Engineer: The target is osmotically inducible protein OsmC from Thioalkalivibrio: MANDSTRSLILGRDHDGNLAMRSADHSDKPGALGYDPLQHLAISLGSCLLEFCDRFLSRRGYPRAAELEVTWTFDARRCRVSTLQSELRLPINLEEGEQTSLERMLAQCPIHQALEGPLEVPTRVRLTHARRPAPA

The starting nanobody, numbered sequentially, is: QVKLQESGGGLVQPGESLTLSCAVSVRDFSESYFGWYRQAPGKQREMVASINDKLLERYLDSVKGRFTVSRDNTKNTVKLQMNSLKPEDTAIYYCNAVVFEDDRWNQYWGQGTQVTVSS

Co-folded model of the target and the binder:
């Protein structure tokens, strides 16, 4: 039974620069990778935004210190995500104008752009096994 | 525990020099990022100078050529050499560090040291 929900997760980078899950709200049905499909959606958006943020930071000699919280709401009656939002947190001080430049860089994230639409997402069913029916 | 302790502030005449020092107690000083910030009464805190782990220096335009930031990875100190001081440089100067600790980057501030340039 699905209920309306609001969940979040926080992504960051470890000391070696690898993507790290800082926290994630509970999932009732995680898959083999440890997350449910909506968490994977949030991870996809969050990791893309972090890569663009890291590009901005590295070019300016800043540490790759950002953390990104992705929060989404699920509308159970419509079986859909109704909101998906992100908040970038930086424990560094940006100079005047750099925050605007960072926001422009983040807007180039292709996952963010895809989610704003329009995007065609056709799904085709192909049956790969067909057998000759037995003679009557 | 991360600790930042500034020293070297004081009262000086225009045109004189001061050296600010920040003693830093951190686990990975050489991999940390440091800066000097200042705040005058009624104004917002602003970056004056910064130095990253690869010795890249950045400066506020109004202090370029007069101030020099440096770090000593063996003494765990960060310094700001302030030459040709002007009354406009009067402010509390803060040491800032961005440090990887507890599996994340954290920002720390010192308590500040007062620099007063008489008018």
């Amino acid at each position: 039974m699905a209920n309306d929900s609001t969940r979040s997760l926080i992504l960051g980078r470890d000391h070696d620069g690898n993507l790290a899950m800082r926290s994630a709200d509970h999932s009732d049905k995680p898959g083999a990778l440890g997350y449910d499909p909506l968490q994977h959606l949030a991870i996809s958006l969050g990791s893309c935004l972090l890569e663009f943020c890291d590009r901005f930071l590295s070019r300016r000699g800043y540490p790759r210190a950002a953390e990104l919280e992705v929060t989404w709401t699920f509308d159970a009656r419509r079986c859909r995500v109704s909101t998906l939002q992100s908040e970038l947190r930086l424990p560094i001080n940006l100079e005047e104008g750099e925050q605007t430049s960072l926001e422009r860089m983040l807007a180039q994230c292709p996952i963010h752009q895809a989610l704003e639409g329009p995007l065609e997402v056709p799904t085709r069913v192909r049956l790969t096994h067909a057998r000759r029916p037995a003679p009557a | 525990q991360v600790k930042l302790q500034e020293s070297g502030g004081g009262l000086v005449q225009p045109g004189e020099s001061l050296t600010l020092s920040c003693a830093v107690s951190v686990r990975d000083f050489s991999e940390s990022y440091f800066g000097w910030y200042r705040q005058a009464p009624g104004k917002q805190r602003e970056m004056v100078a910064s130095i990253n782990d690869k010795l890249l220096e950045r400066y506020l335009d109004s202090v370029k050529g007069r101030f020099t930031v440096s770090r000593d990875n063996t003494k765990n100190t960060v310094k700001l050499q302030m030459n040709s001081l002007k009354p406009e440089d009067t402010a509390i100067y803060y040491c800032n560090a961005v440090v990887f600790e507890d599996d994340r980057w954290n920002q720390y501030w010192g308590q500040g040291t007062q620099v007063t340039v008489s008018s």

Analyst: All structures and binding effects here are computed predictions rather than laboratory measurements.

Engineer: What do Asp28Thr in CDR1, Glu57Thr in CDR2 and Gln107Asn in CDR3 do?

Analyst: The nanobody is predicted to bind more tightly, so all three carry forward. The shorter Asn107 keeps glutamine's contacts with target Pro91 and Asn93 and adds a hydrogen bond to the Pro91 backbone. Binder Asn96 also gains one to Asn93. Neither threonine makes lasting contact, so this polar network may explain the gain, though no substitution is isolated.

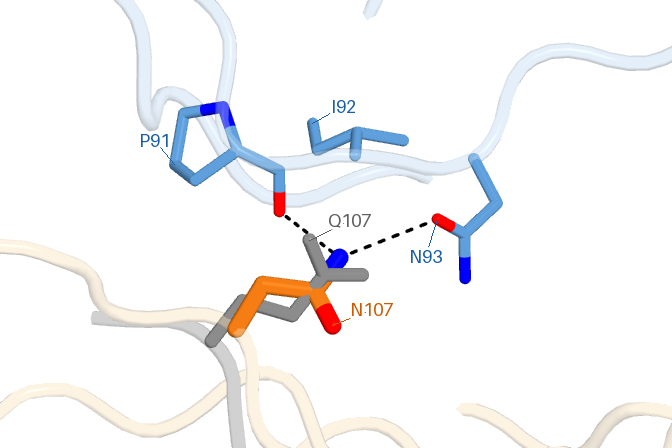
Gln107Asn beside target Pro91, Ile92 and Asn93, with the old side chain gray, the new one orange and target residues blue. Only one of the repeated predictions is pictured each time, with dashes for its possible hydrogen bonds; only those that persist from model to model count as bonds in the text.

Engineer: Building on that, what about Tyr33Leu in CDR1, with Phe100Ile and Asp103Gly in CDR3?

Analyst: Predicted binding is much weaker. Leu33 still rests against target Tyr62 and Pro63, and Gly103 keeps the backbone hydrogen bond to target Arg22. But Ile100 loses phenylalanine's contact with target Asp14 and His15, and binder Glu31 loses its hydrogen bond to His15. Uncovering that loop may contribute.

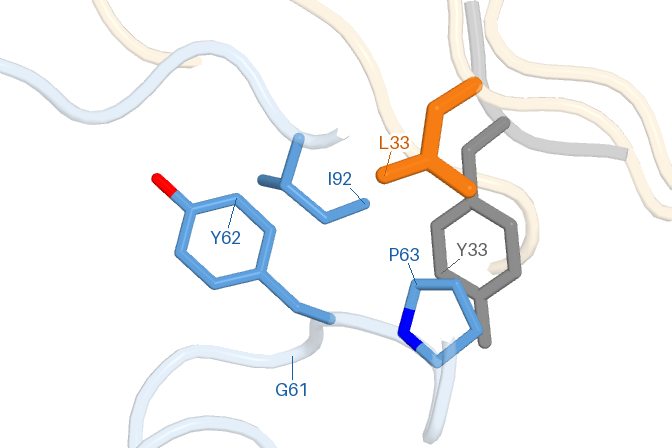
Tyr33Leu near target Tyr62 and Pro63.

Engineer: And Tyr33Phe with Val98Leu and Asn107Met in CDR3?

Analyst: This variant is predicted to bind much more weakly, with no reliable placement on the target. Methionine cannot reproduce Asn107's side-chain hydrogen bonding, but the ring's lost hydroxyl or the larger Leu98 could also matter.

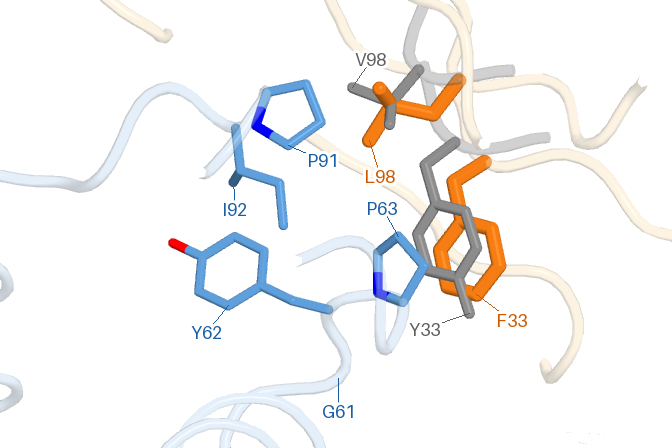
Tyr33Phe and Val98Leu near target Tyr62, Pro63, Pro91 and Ile92.

Engineer: What does Tyr33Arg do alone?

Analyst: It is predicted to bind much more weakly. Its position on the target is uncertain, so new contacts cannot be read. Tyrosine lies against target Tyr62 and Pro63, and I infer that their rings suit a hydrophobic partner better than a long, charged one.

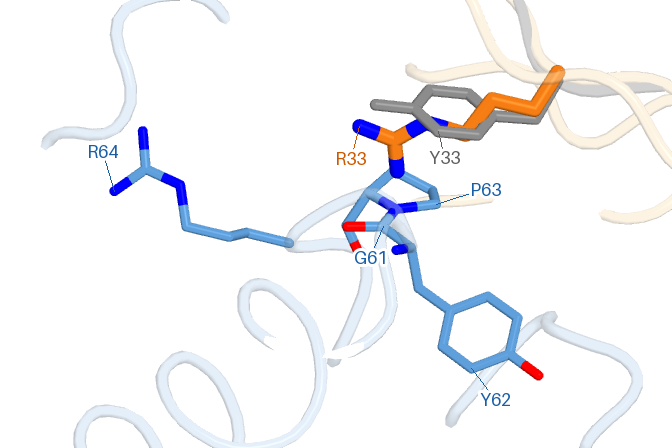
Tyr33Arg laid onto the earlier design's pose, near target Tyr62, Pro63 and Arg64.

Engineer: How about Tyr33Leu and Phe100Tyr, with Leu56Lys in CDR2?

Analyst: Together they are predicted to bind more weakly. Tyr100 touches target His15 and hydrogen-bonds to its backbone, but loses Asp14. Leu33 holds target Pro63 without Tyr62, and Lys56 gives up a faint contact with target Arg60 and Gly61. Binder Glu31 and Arg58 also loosen at His15 and Arg60, respectively. The new bond apparently cannot offset these scattered losses.

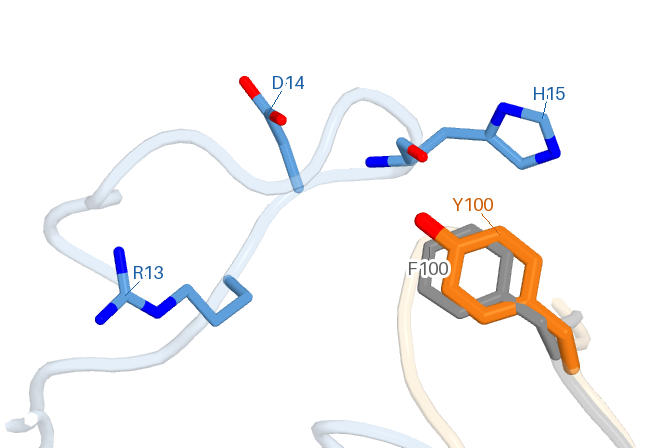
Phe100Tyr beside target Arg13, Asp14 and His15.

Engineer: What happens with Phe100Met, Asp102Ser and Asp103Phe, all in CDR3?

Analyst: Much weaker binding is predicted, and the complex is too uncertain to interpret. Asp102 has no regular partner to lose, so I suspect removing the ring beside target Asp14 and His15, or adding bulk beside Arg22.

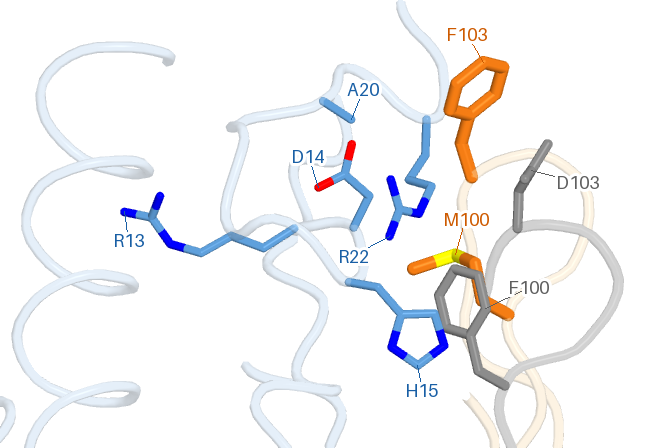
Phe100Met and Asp103Phe near target Asp14, His15 and Arg22.

Engineer: And Asn106Gly, in the same loop?

Analyst: This one is predicted to bind more tightly and becomes the best design so far. Both residues only graze target Pro91, so contacts do not explain it. Glycine permits backbone angles that other residues resist, which may help CDR3 settle.

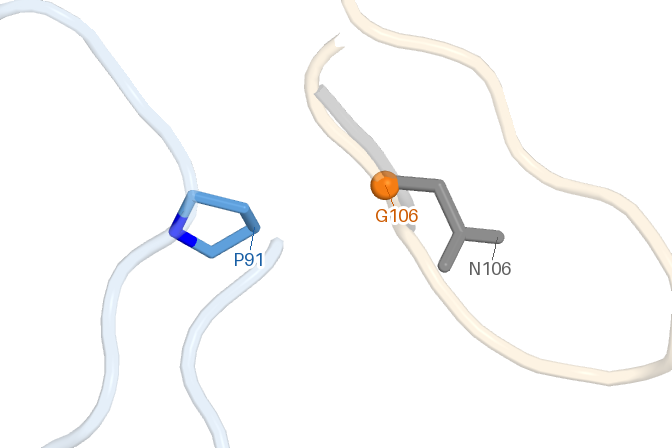
Asn106Gly near target Pro91.

Engineer: What comes of Arg58Asn in CDR2, with Phe100Thr and Asp103Glu?

Analyst: The result is predicted to bind much more weakly. Arg58 hydrogen-bonds to target Tyr62 and the Arg60 backbone, and forms salt bridges with target Glu95 and Glu98. Short, neutral asparagine loses all of that, while Thr100 leaves target Asp14 and His15. Glu103 reaches those residues and keeps the backbone bond and salt bridge that Asp103 now makes with target Arg22, so the other substitutions seem likelier causes.

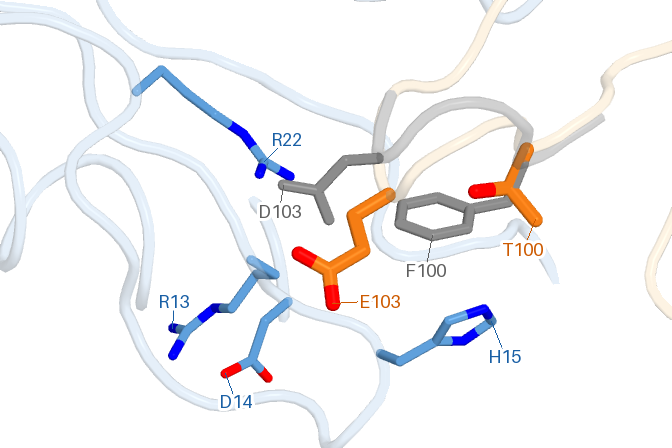
Asp103Glu and Phe100Thr near target Asp14, His15 and Arg22.

Engineer: What about Leu55Arg in CDR2?

Analyst: Predicted binding is essentially unchanged, and the best design so far keeps leucine. Neither side chain engages the target, which probably explains why the added charge matters little.

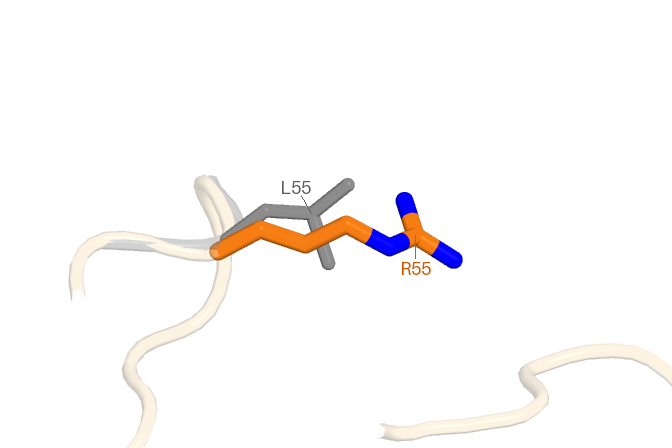
Leu55Arg, with no target residue close enough to draw.

Engineer: How do Val98Ile, Gly106Ser and Asn107Gln fare?

Analyst: They are predicted to bind much more weakly. Ile98 sits more firmly against target Pro63 and Ile92, but Ser106 drifts from target Pro91 and Gln107 loses the bond to its backbone. Binder Asn96 releases target Asn93, and Arg58 eases off target Arg60. This undoes the first round's added hydrogen bonds, although losing glycine's flexibility may also hurt.

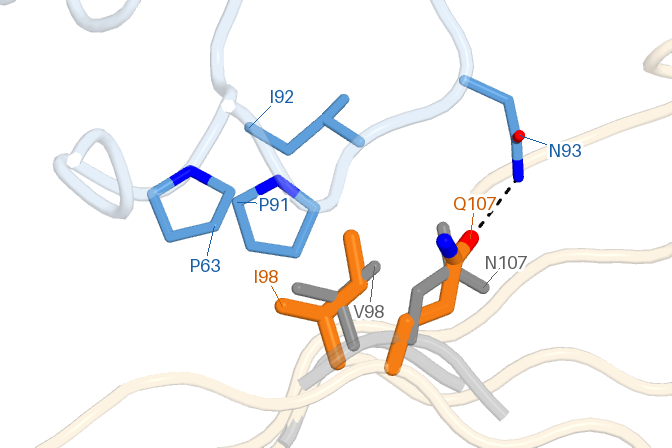
Asn107Gln and Val98Ile near target Pro63, Pro91, Ile92 and Asn93.

Engineer: Next, Tyr33His and Arg58Leu, with Trp105His in CDR3?

Analyst: The prediction is much weaker binding, without a dependable binding arrangement. Leucine cannot make Arg58's salt bridges, and the histidines offer smaller, more polar rings where Tyr33 and Trp105 flank target Pro63. Any of these could be responsible.

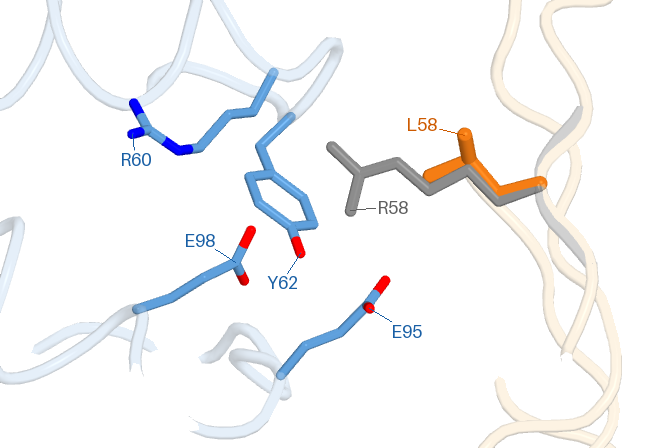
Arg58Leu laid onto the earlier design's pose, near target Arg60, Tyr62, Glu95 and Glu98.

Engineer: What does Asp103Trp do by itself?

Analyst: It is predicted to bind much more weakly. The backbone hydrogen bond to target Arg22 survives, but the salt bridge disappears and the large ring finds no replacement contact. Lost charge, added bulk or both probably account for it.

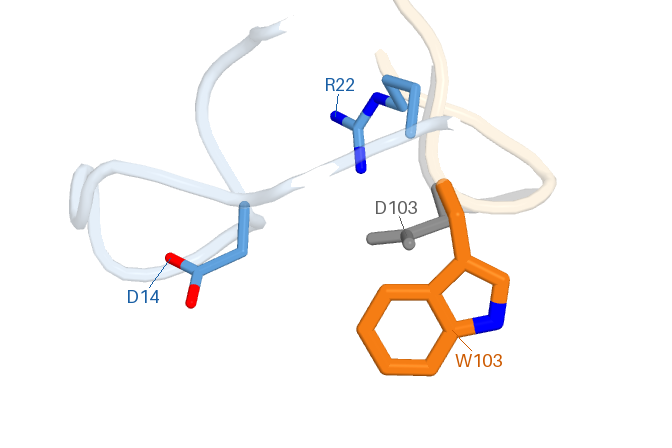
Asp103Trp near target Asp14 and Arg22.

Engineer: And Phe100Leu, Asp103Ala and Arg104Tyr in CDR3?

Analyst: That combination is predicted to bind more weakly. Leu100 leaves target Asp14 and His15, though Ala103 now touches them and retains the backbone bond to target Arg22. Tyr104 lies against Arg22 and target Glu67, removing an awkward pairing of positive charges. However, the salt bridges to Arg22 and Glu67 vanish, and binder Arg58 loses packing against target Tyr62. The new contacts seem insufficient compensation.

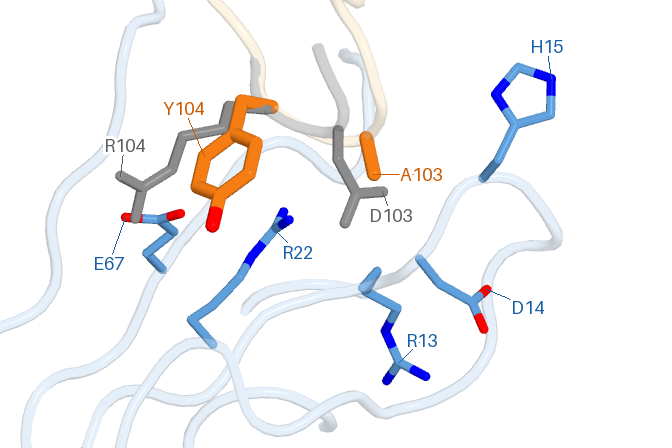
Asp103Ala and Arg104Tyr near target Asp14, His15, Arg22 and Glu67.

Engineer: What about Tyr33Leu and Leu55Arg, with Val99Ala in CDR3?

Analyst: This design is predicted to bind more tightly, and all three carry forward. Leu33 preserves contact with target Tyr62 and Pro63, while Arg55 and Ala99, like their predecessors, stay clear of the target. Elsewhere, binder Thr28 meets target His15, Val98 settles against target Ile92, and Trp105 hydrogen-bonds to the target Arg13 backbone, though Arg58 loses packing against Arg60.

Leu55Arg alone makes little difference, so the smaller residues at 33 and 99 may let the loops shift. Leu33's earlier setbacks may therefore reflect its companion substitutions.

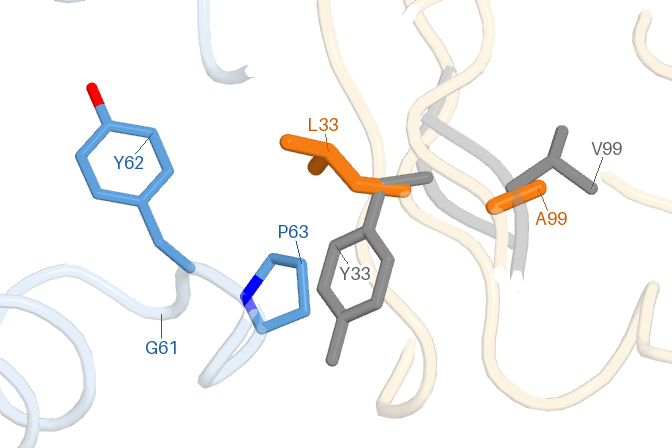
Tyr33Leu and Val99Ala near target Gly61, Tyr62 and Pro63.

Engineer: How does Leu56Glu in CDR2 compare?

Analyst: It is predicted to bind about as tightly, so leucine stays. Either residue merely brushes target Gly61. Binder Thr28 and Trp105 lose contact with target His15, and Trp105 loses its bond to Arg13, suggesting these contacts are not essential.

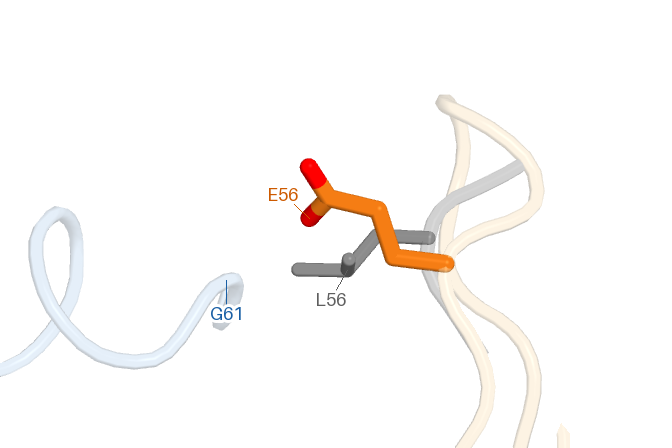
Leu56Glu near target Gly61.

Engineer: And Asn96Thr, Arg104Lys and Asn107Asp in CDR3?

Analyst: The variant is predicted to bind much more weakly. Thr96 and Asp107 lose the hydrogen bonds to target Asn93, and framework Trp109 leaves it too. Aspartate lacks asparagine's donor group, fitting the lost bond to the target Pro91 backbone. Lys104 keeps its charge but loses the salt bridge to target Glu67. Binder Asn52 gains packing against target Gly61, apparently too little to compensate.

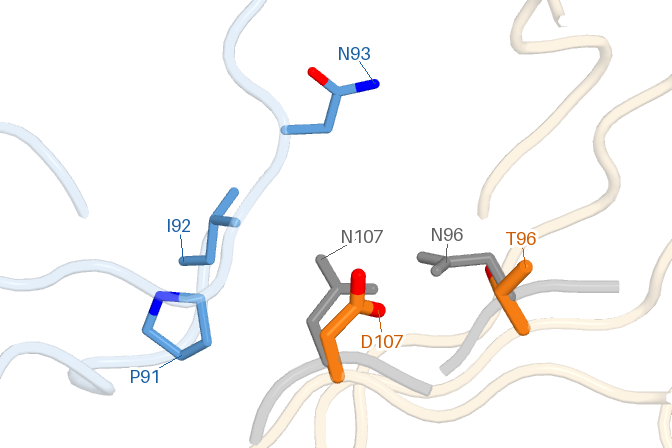
Asn107Asp and Asn96Thr near target Pro91, Ile92 and Asn93.

Engineer: Which design comes out best overall?

Analyst: The one carrying Asp28Thr, Tyr33Leu, Leu55Arg, Glu57Thr, Val99Ala, Asn106Gly and Gln107Asn. It is predicted to bind much more tightly than the start, with a confidently modelled interface. Its sequence is: QVKLQESGGGLVQPGESLTLSCAVSVRTFSESLFGWYRQAPGKQREMVASINDKRLTRYLDSVKGRFTVSRDNTKNTVKLQMNSLKPEDTAIYYCNAVAFEDDRWGNYWGQGTQVTVSS

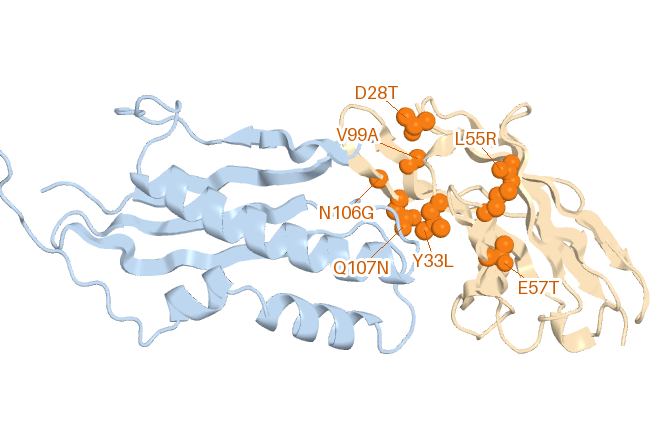
The whole final complex, with the target pale blue, the binder pale orange and side chains differing from the start as orange spheres.

Engineer: What does this target want from a binder?

Analyst: The predictions favor a polar network around target Pro91 and Asn93, supplied by binder Asn107, Asn96 and framework Tyr37, with Trp109 alongside and glycine at 106. They favor long, positive side chains reaching target acids: Arg58 for Glu95 and Glu98, and Arg104 for Glu67. Binder Asp103 suits target Arg22, although only its backbone bond persists in the final model.

Hydrophobic contact completes the interface: leucine or tyrosine at 33 against target Tyr62 and Pro63, Val98 against Pro63 and Ile92, Phe100 against Asp14 and His15, and Trp105 against Pro63 and Ala65. Binder positions 55 and 56 appear more tolerant.

The clearest substitutions to avoid are arginine at 33 and tryptophan at 103, each predicted to weaken binding greatly on its own. Replacing Arg58, Phe100, Arg104 or Asn107 is also disfavored, though that evidence comes only from combined substitutions.